# Designing a minibinder against a plasmid maintenance system killer protein

The target is a bacterial plasmid maintenance system killer protein, or possibly one domain of it.

Target sequence: MLIGYRNERLKRVCNSEEHARKHLPDEVHVRTLFRRLKEISAFDSFYEIPSDKPFRRHKLKGKRKGEWGITIRGGWRICIVPAGEYEMDDSRHPLLSTVRSIIVTDIIDYHGG

Starting minibinder: RKYFGPPEYLPAYLQLIIESKLSLEEKRRLIRRALRYHMPPGDEEKVEAIVEILSEYIEENAQ

This is the structural model for those sequences.
Amino acid sequence: MLIGYRNERLKRVCNSEEHARKHLPDEVHVRTLFRRLKEISAFDSFYEIPSDKPFRRHKLKGKRKGEWGITIRGGWRICIVPAGEYEMDDSRHPLLSTVRSIIVTDIIDYHGG
Amino acid sequence: RKYFGPPEYLPAYLQLIIESKLSLEEKRRLIRRALRYHMPPGDEEKVEAIVEILSEYIEENAQ
């Protein structure tokens, strides 16, 4: 599955240990972020990202409605949206098994919210 | 029935495709489909022009 980034800052955070260390609280979080992204890229579709631990794929609400969260560690999350061509039901819910690309929209700490 | 993500993420999606390890032919196909989905009906000439511009960019930066 292809992974893109909302902007160059997020791309650097997700692809450079130096930049990840400036954003995440410690080295364990940095290594977990990179492992999580590698695991996600190996899935064939969005559907295969587990809703169980450690991923805990879940829909976000409020100002992030339409985004999804994937757990890094503790309160830290990868925020993502479906990208590219996919199918949706009549209620505007993506058919996740048809989603083959995603965009990382943020790397956030829910505890800081 | 077929959808693309919100238009605000179209530039990020195109950048993803451009930077991917996909063949030029597959990149052209995906870019064309994304543009055709988001552009008004009857803009096929503009879609093809943009595809050719991006194809040239991809080829120049593949070296």

The structures and binding effects described here are computed predictions, not measurements.

## Step 1: E8Q + Y13T

The predicted verdict on E8Q + Y13T is reduced binding. In the binder's first helix, Tyr13 rests against target Ala83 and Gly84, whereas the shorter threonine only grazes them and nearby Ile103. Gln8 also loses Glu8's faint contact with target Arg6. Either loss could matter, and the starting design remains the parent sequence.

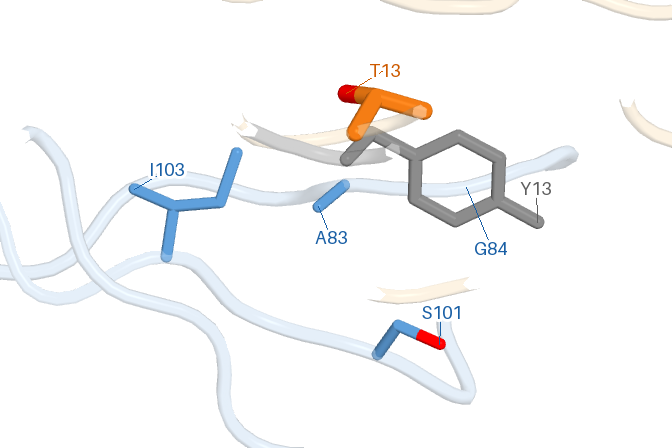
Y13T near target Ala83, Gly84 and Ile103, with the old side chain in gray, the new one in orange and target residues in blue. These views use one predicted model apiece and draw its polar contacts as dashes; only those that persist from model to model count as bonds in the text.

## Step 2: F4Y + Y9N

The modelled effect of F4Y + Y9N on binding is strongly negative. In the parent sequence, Phe4 of the opening loop lies against target Gly84 and Glu85, while Tyr9 in the first helix spans target Arg6, Val81 and Thr105. The variant has no reliable docked position, so its contacts cannot explain the drop.

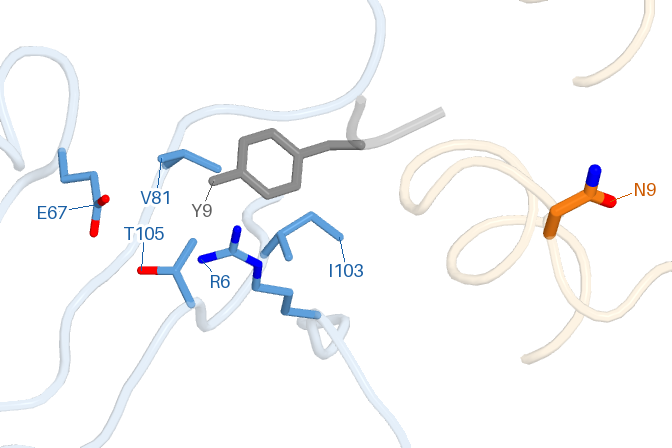
Y9N laid onto the parent's pose, near target Arg6, Val81 and Thr105.

## Step 3: F4Q + Y9V

Scoring F4Q + Y9V suggests essentially unchanged binding to the target. Gln4 keeps the contact with target Glu85 but not Gly84. Val9 gives up the tyrosine's partners and settles against target Ile103, a reasonable match between branched hydrocarbon side chains. Neither aromatic ring appears indispensable, but the pair is not kept.

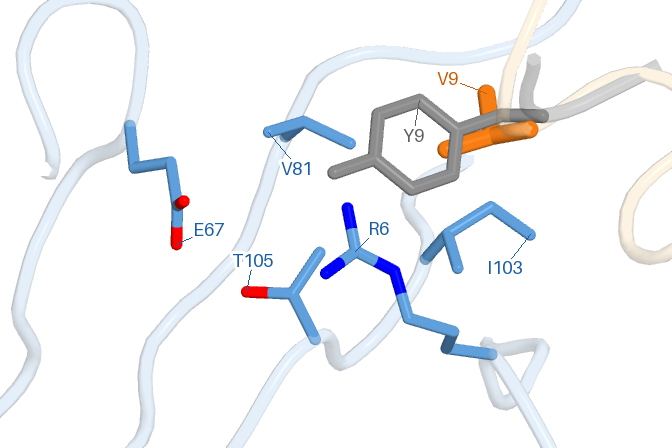
Y9V near target Arg6, Val81, Ile103 and Thr105.

## Step 4: L22Q + R33P

The computed verdict on L22Q + R33P is little change in binding. Binder loop position 22 only brushes target Leu2 with either side chain. In the second helix, Pro33 removes Arg33's salt bridge to target Glu85. That bridge may be worth little, as is common when water competes for both charges. The parent sequence stays.

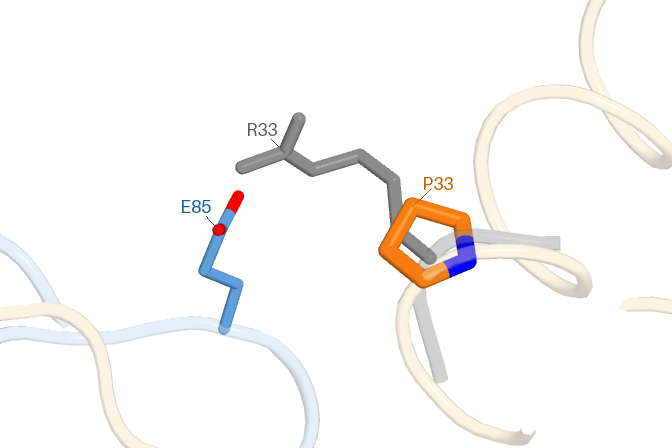
R33P beside target Glu85.

## Step 5: R1K + Y9D

The effect of R1K + Y9D on predicted binding is roughly neutral. Lys1, like Arg1, sits loosely by target Tyr86, Glu87 and Met88. Asp9 loses the contacts with target Val81 and Thr105, but meets Ile103 and forms a salt bridge with Arg6. The charge pairing may compensate for the missing ring. Neither mutation is carried forward.

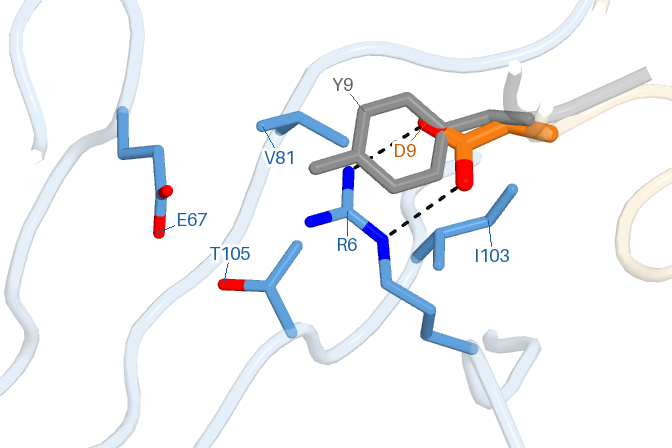
Y9D near target Arg6, Val81, Ile103 and Thr105.

## Step 6: E8D + L16R

Scoring E8D + L16R predicts much poorer binding, and no convincing complex emerges. Leu16, in the binder's first helix, normally covers target strand residues Leu2, Ile3 and Gly4. Putting a charged arginine on this largely nonpolar patch is a plausible cause, although the shortened acid at position 8 could contribute.

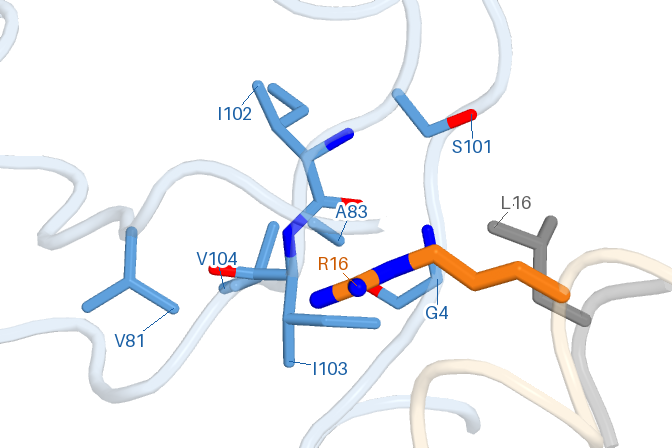
L16R laid onto the parent's pose, near target Gly4, Ser101 and Ile103.

## Step 7: R1H + Y9N

The predicted verdict on R1H + Y9N is sharply reduced binding, again without a trustworthy pose. Binder Arg1 has only glancing contacts to lose, so suspicion falls on Asn9, which also appeared in step 2. Lacking both valine's greasy surface and aspartate's charge, it may have no good substitute for the tyrosine's contacts.

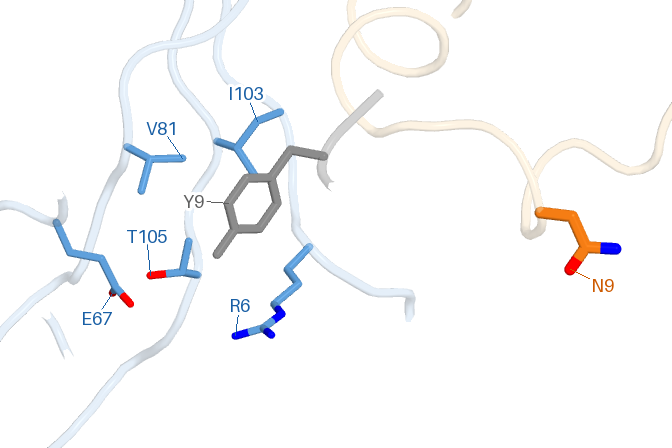
Y9N laid onto the parent's pose, beside target Arg6, Val81, Ile103 and Thr105.

## Step 8: Y9E + L16A

The computed effect of Y9E + L16A on binding is severely negative, leaving the binder's placement uncertain. Alanine is probably too short to cover target Leu2, Ile3 and Gly4 as leucine does. Glu9 carries the same charge as the tolerated Asp9, but its extra length might fit differently against target Arg6. The two effects cannot be separated.

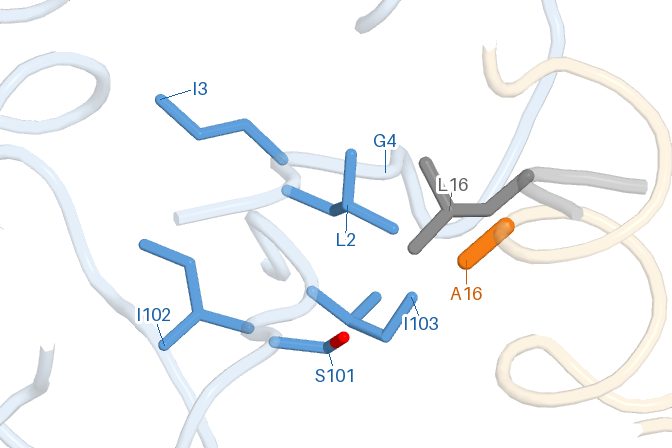
L16A laid onto the parent's pose, near target Leu2, Ile3 and Gly4.

## Step 9: P6S + L16M

Scoring P6S + L16M suggests better binding to the target. Met16 retains leucine's contacts with target Leu2, Ile3 and Gly4 and also reaches Ser101, perhaps because its flexible, unbranched chain follows the surface more closely. Binder Glu8 now forms a salt bridge with target Arg6.

Loop position 6 makes no lasting target contact as proline or serine, though the swap could help by changing the backbone's freedom. Both mutations enter the parent sequence.

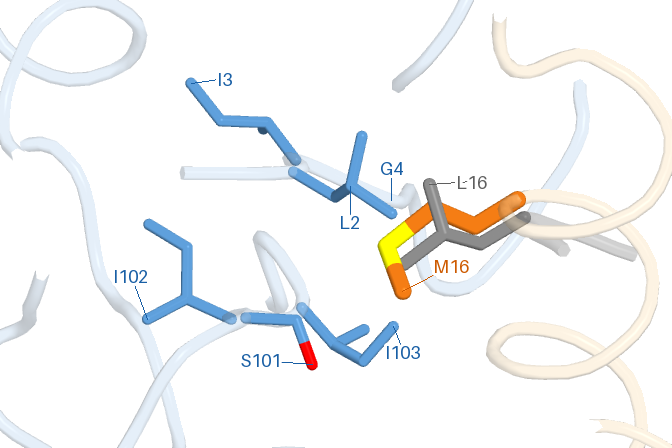
L16M near target Leu2, Ile3, Gly4 and Ser101.

## Step 10: R1K + Y9N

The modelled verdict on R1K + Y9N is greatly reduced binding, with no dependable pose. In the updated parent sequence, Tyr9 touches target Ile103 as well as Arg6, Val81 and Thr105. Lys1 was tolerated alongside Asp9 in step 5, albeit in the earlier background, which strengthens the case against asparagine.

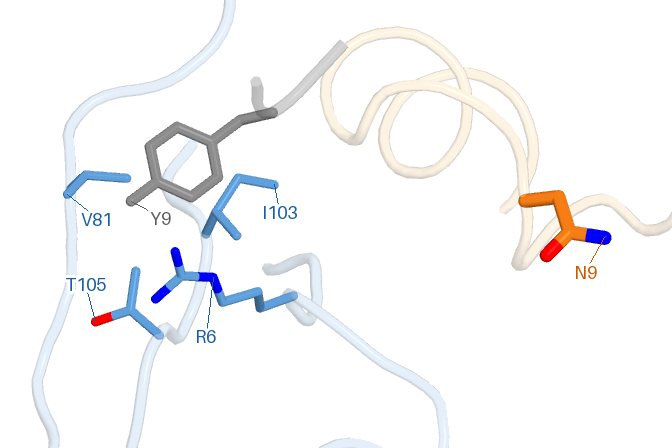
Y9N laid onto the updated parent's pose, near target Arg6, Val81, Ile103 and Thr105.

## Step 11: A12M + M16I

The expected effect of A12M + M16I on binding is negative. Ile16 no longer reaches target Ser101. One helical turn away, Met12 keeps alanine's contact with target Ile103 and adds Arg6. Meanwhile, binder Tyr9 loses target Arg6 and binder Ser20 loses target Leu2. Extra bulk at 12 or branching at 16 may be shifting the helix, and neither is kept.

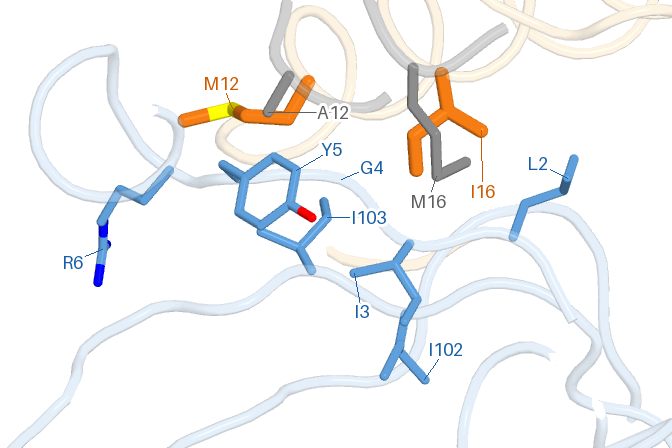
M16I and A12M near target Leu2, Ile3, Gly4, Arg6 and Ile103.

## Step 12: E8R + Y13H

Scoring E8R + Y13H predicts far poorer binding. Arg8 replaces the salt bridge to target Arg6 with a likely repulsion between positive charges. The smaller ring of His13 holds on to target Gly84 but not Ala83. Binder Tyr9 also slips off target Ile103, and a new contact between binder Tyr3 and target Tyr86 apparently cannot make up the difference.

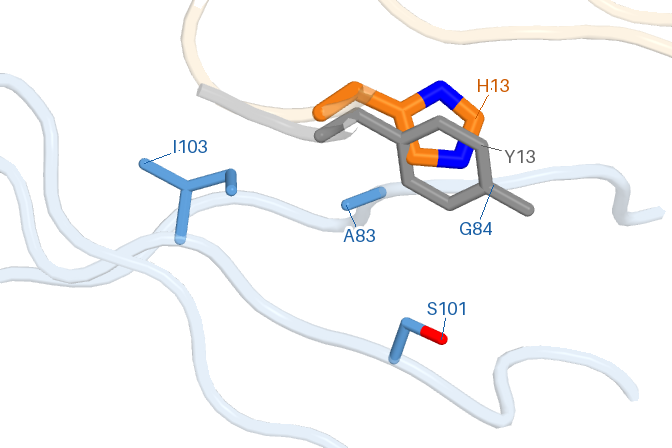
Y13H near target Ala83 and Gly84.

## Step 13: E8W + Y13E

The computed verdict on E8W + Y13E is a large loss of binding. Trp8 gives up the salt bridge to target Arg6 and finds no stable partner. Glu13 leaves target Gly84 and lies against Ala83 and Ile103, nonpolar neighbors that offer its charge little. Binder Tyr3 again picks up target Tyr86, but the parent sequence stays.

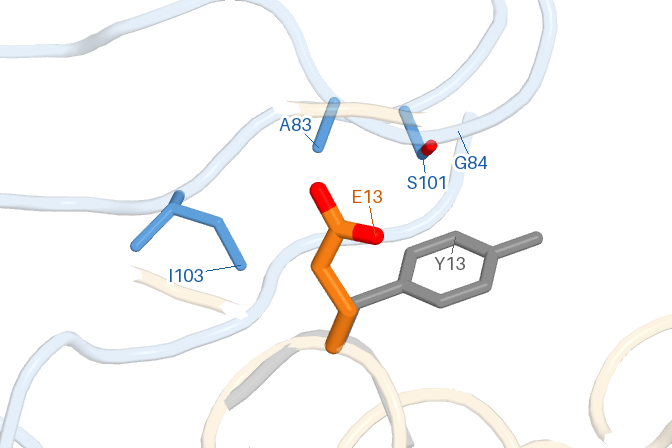
Y13E near target Ala83, Gly84 and Ile103.

## Step 14: F4H + Q15E

The predicted effect of F4H + Q15E on binding is positive. Where Phe4 simply leaned on target Gly84 and Glu85, His4 makes a backbone-to-backbone hydrogen bond with Gly84, hydrogen-bonds to the backbone of Tyr86 and nestles against Tyr86 and Met88. A small ring with polar nitrogens seems well suited to this loop.

The neighboring binder residues rearrange. Arg1 gains contacts with target Glu85, Glu87 and Thr98, while Lys2 leaves target Glu85. Tyr3 gives up target Met88 and its backbone bond to target Tyr86.

In the first helix, Gln15 had no consistent partner, but Glu15 forms a salt bridge with target Lys11, despite sitting near the like charge of binder Glu8. Either mutation could drive the gain, and both join the parent sequence.

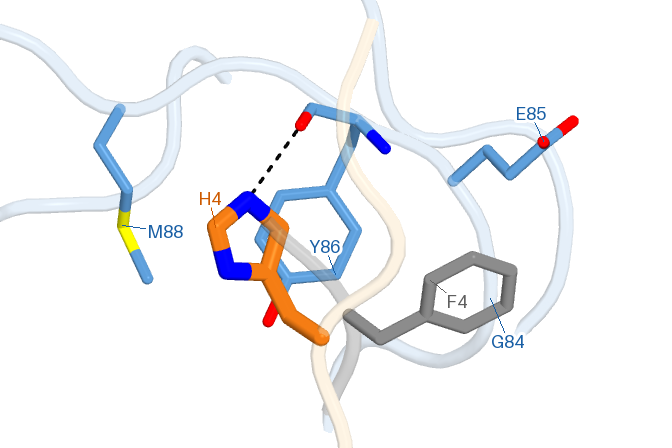
F4H near target Gly84, Glu85, Tyr86 and Met88.

## Step 15: E8F + Y9F

Scoring E8F + Y9F suggests poorer binding to the target. Phe9 preserves the tyrosine's contacts with target Arg6, Val81, Ile103 and Thr105. Phe8 rests against target Arg6 but cannot form a salt bridge. That lost pairing is the more visible explanation, though the missing hydroxyl at position 9 may also matter. The pair is dropped.

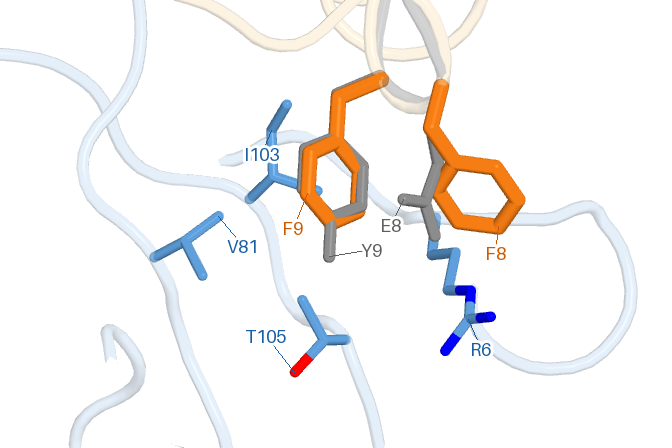
Y9F and E8F near target Arg6, Val81, Ile103 and Thr105.

## Step 16: A12W + R29Y

The modelled verdict on A12W + R29Y is much weaker binding. Ala12 sits against target Arg6 and Ile103. Trp12 leaves Ile103, touches target Arg6 and Asn7, and hydrogen-bonds to Arg6's backbone. In the second helix, Tyr29 loses Arg29's salt bridge to target Glu85.

The binder's opening loop also reverts to its earlier contacts, with Arg1 letting go of target Glu85, Glu87 and Thr98. The bulky ring may disturb how the binder sits, though the lost bridge could share the blame.

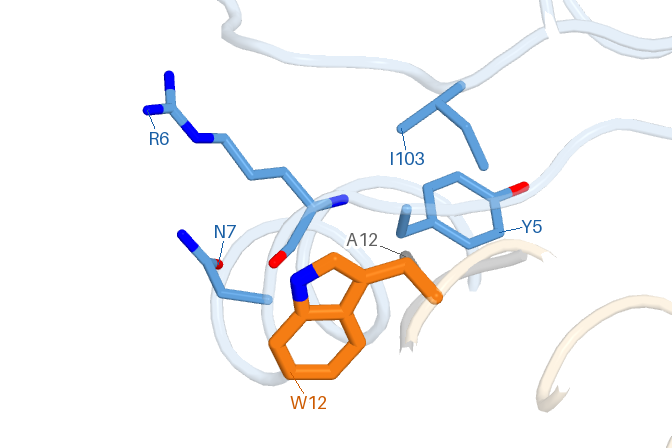
A12W near target Arg6, Asn7 and Ile103.

## Step 17: A12E + I17K

The computed effect of A12E + I17K on binding is strongly negative, and no credible pose remains. Glu12 puts a larger, charged group where alanine meets target Ile103. Ile17 only skims target Leu2, but lysine there might unsettle the binder's own helix packing. Both explanations are tentative, and the parent sequence stays.

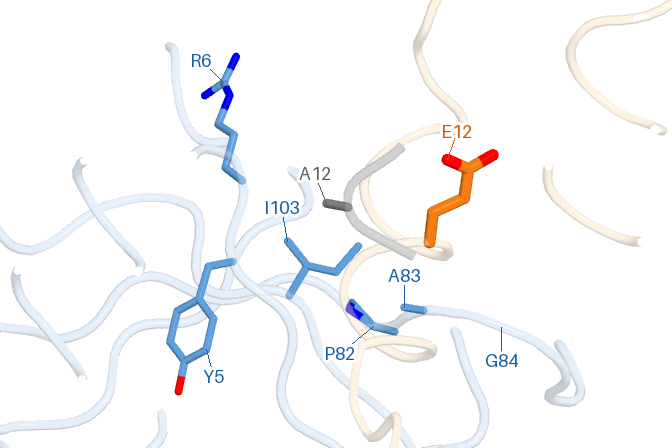
A12E laid onto the parent's pose, near target Arg6 and Ile103.

## The final design

The best design is the one from step 14, carrying F4H + P6S + Q15E + L16M. It is predicted to bind far better than the starting minibinder, and its modelled interface is confident.

Final sequence: RKYHGSPEYLPAYLEMIIESKLSLEEKRRLIRRALRYHMPPGDEEKVEAIVEILSEYIEENAQ

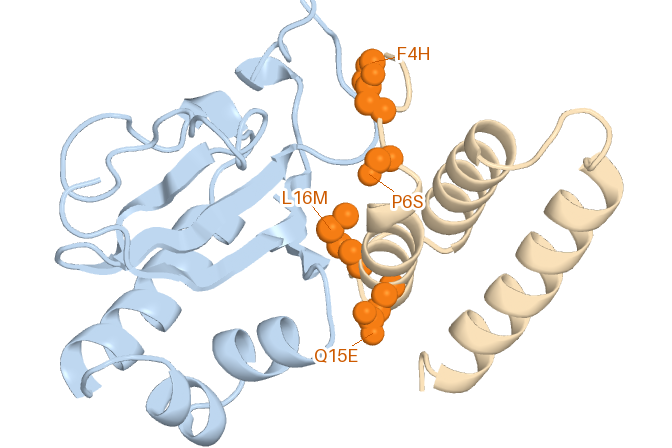
The final complex, with the target in pale blue, the binder in pale orange and side chains that differ from the start as orange spheres.

## What this target wants from a binder

Because mutations always came in pairs, individual preferences are inferences. The predictions favor a helix laid across the target's strands, with a flexible hydrophobic side chain at binder position 16 covering target Leu2, Ile3, Gly4 and Ser101. Methionine appears in the best design, and variants with arginine, alanine or isoleucine all fall behind. Beside target Ile103, they favor keeping binder position 12 small, since methionine, tryptophan and glutamate each accompany a decline.

Tyrosine is the safest choice at binder position 13, over target Ala83 and Gly84, although every replacement there came with a change at position 8. It also suits binder position 9, between target Arg6, Val81, Ile103 and Thr105. Valine and aspartate seem tolerable at 9, while asparagine is the clearest residue to avoid.

Around this core, the predictions favor glutamates at binder positions 8 and 15 to meet target Arg6 and Lys11, with Glu19 also pairing with Lys11. A positive charge facing target Arg6 is best avoided. Binder Arg29 and Arg33 both pair with target Glu85, though Arg33 looked dispensable in the starting design. Along the target loop from Gly84 to Met88, the predictions favor backbone hydrogen bonding from the binder's opening loop, with histidine at position 4.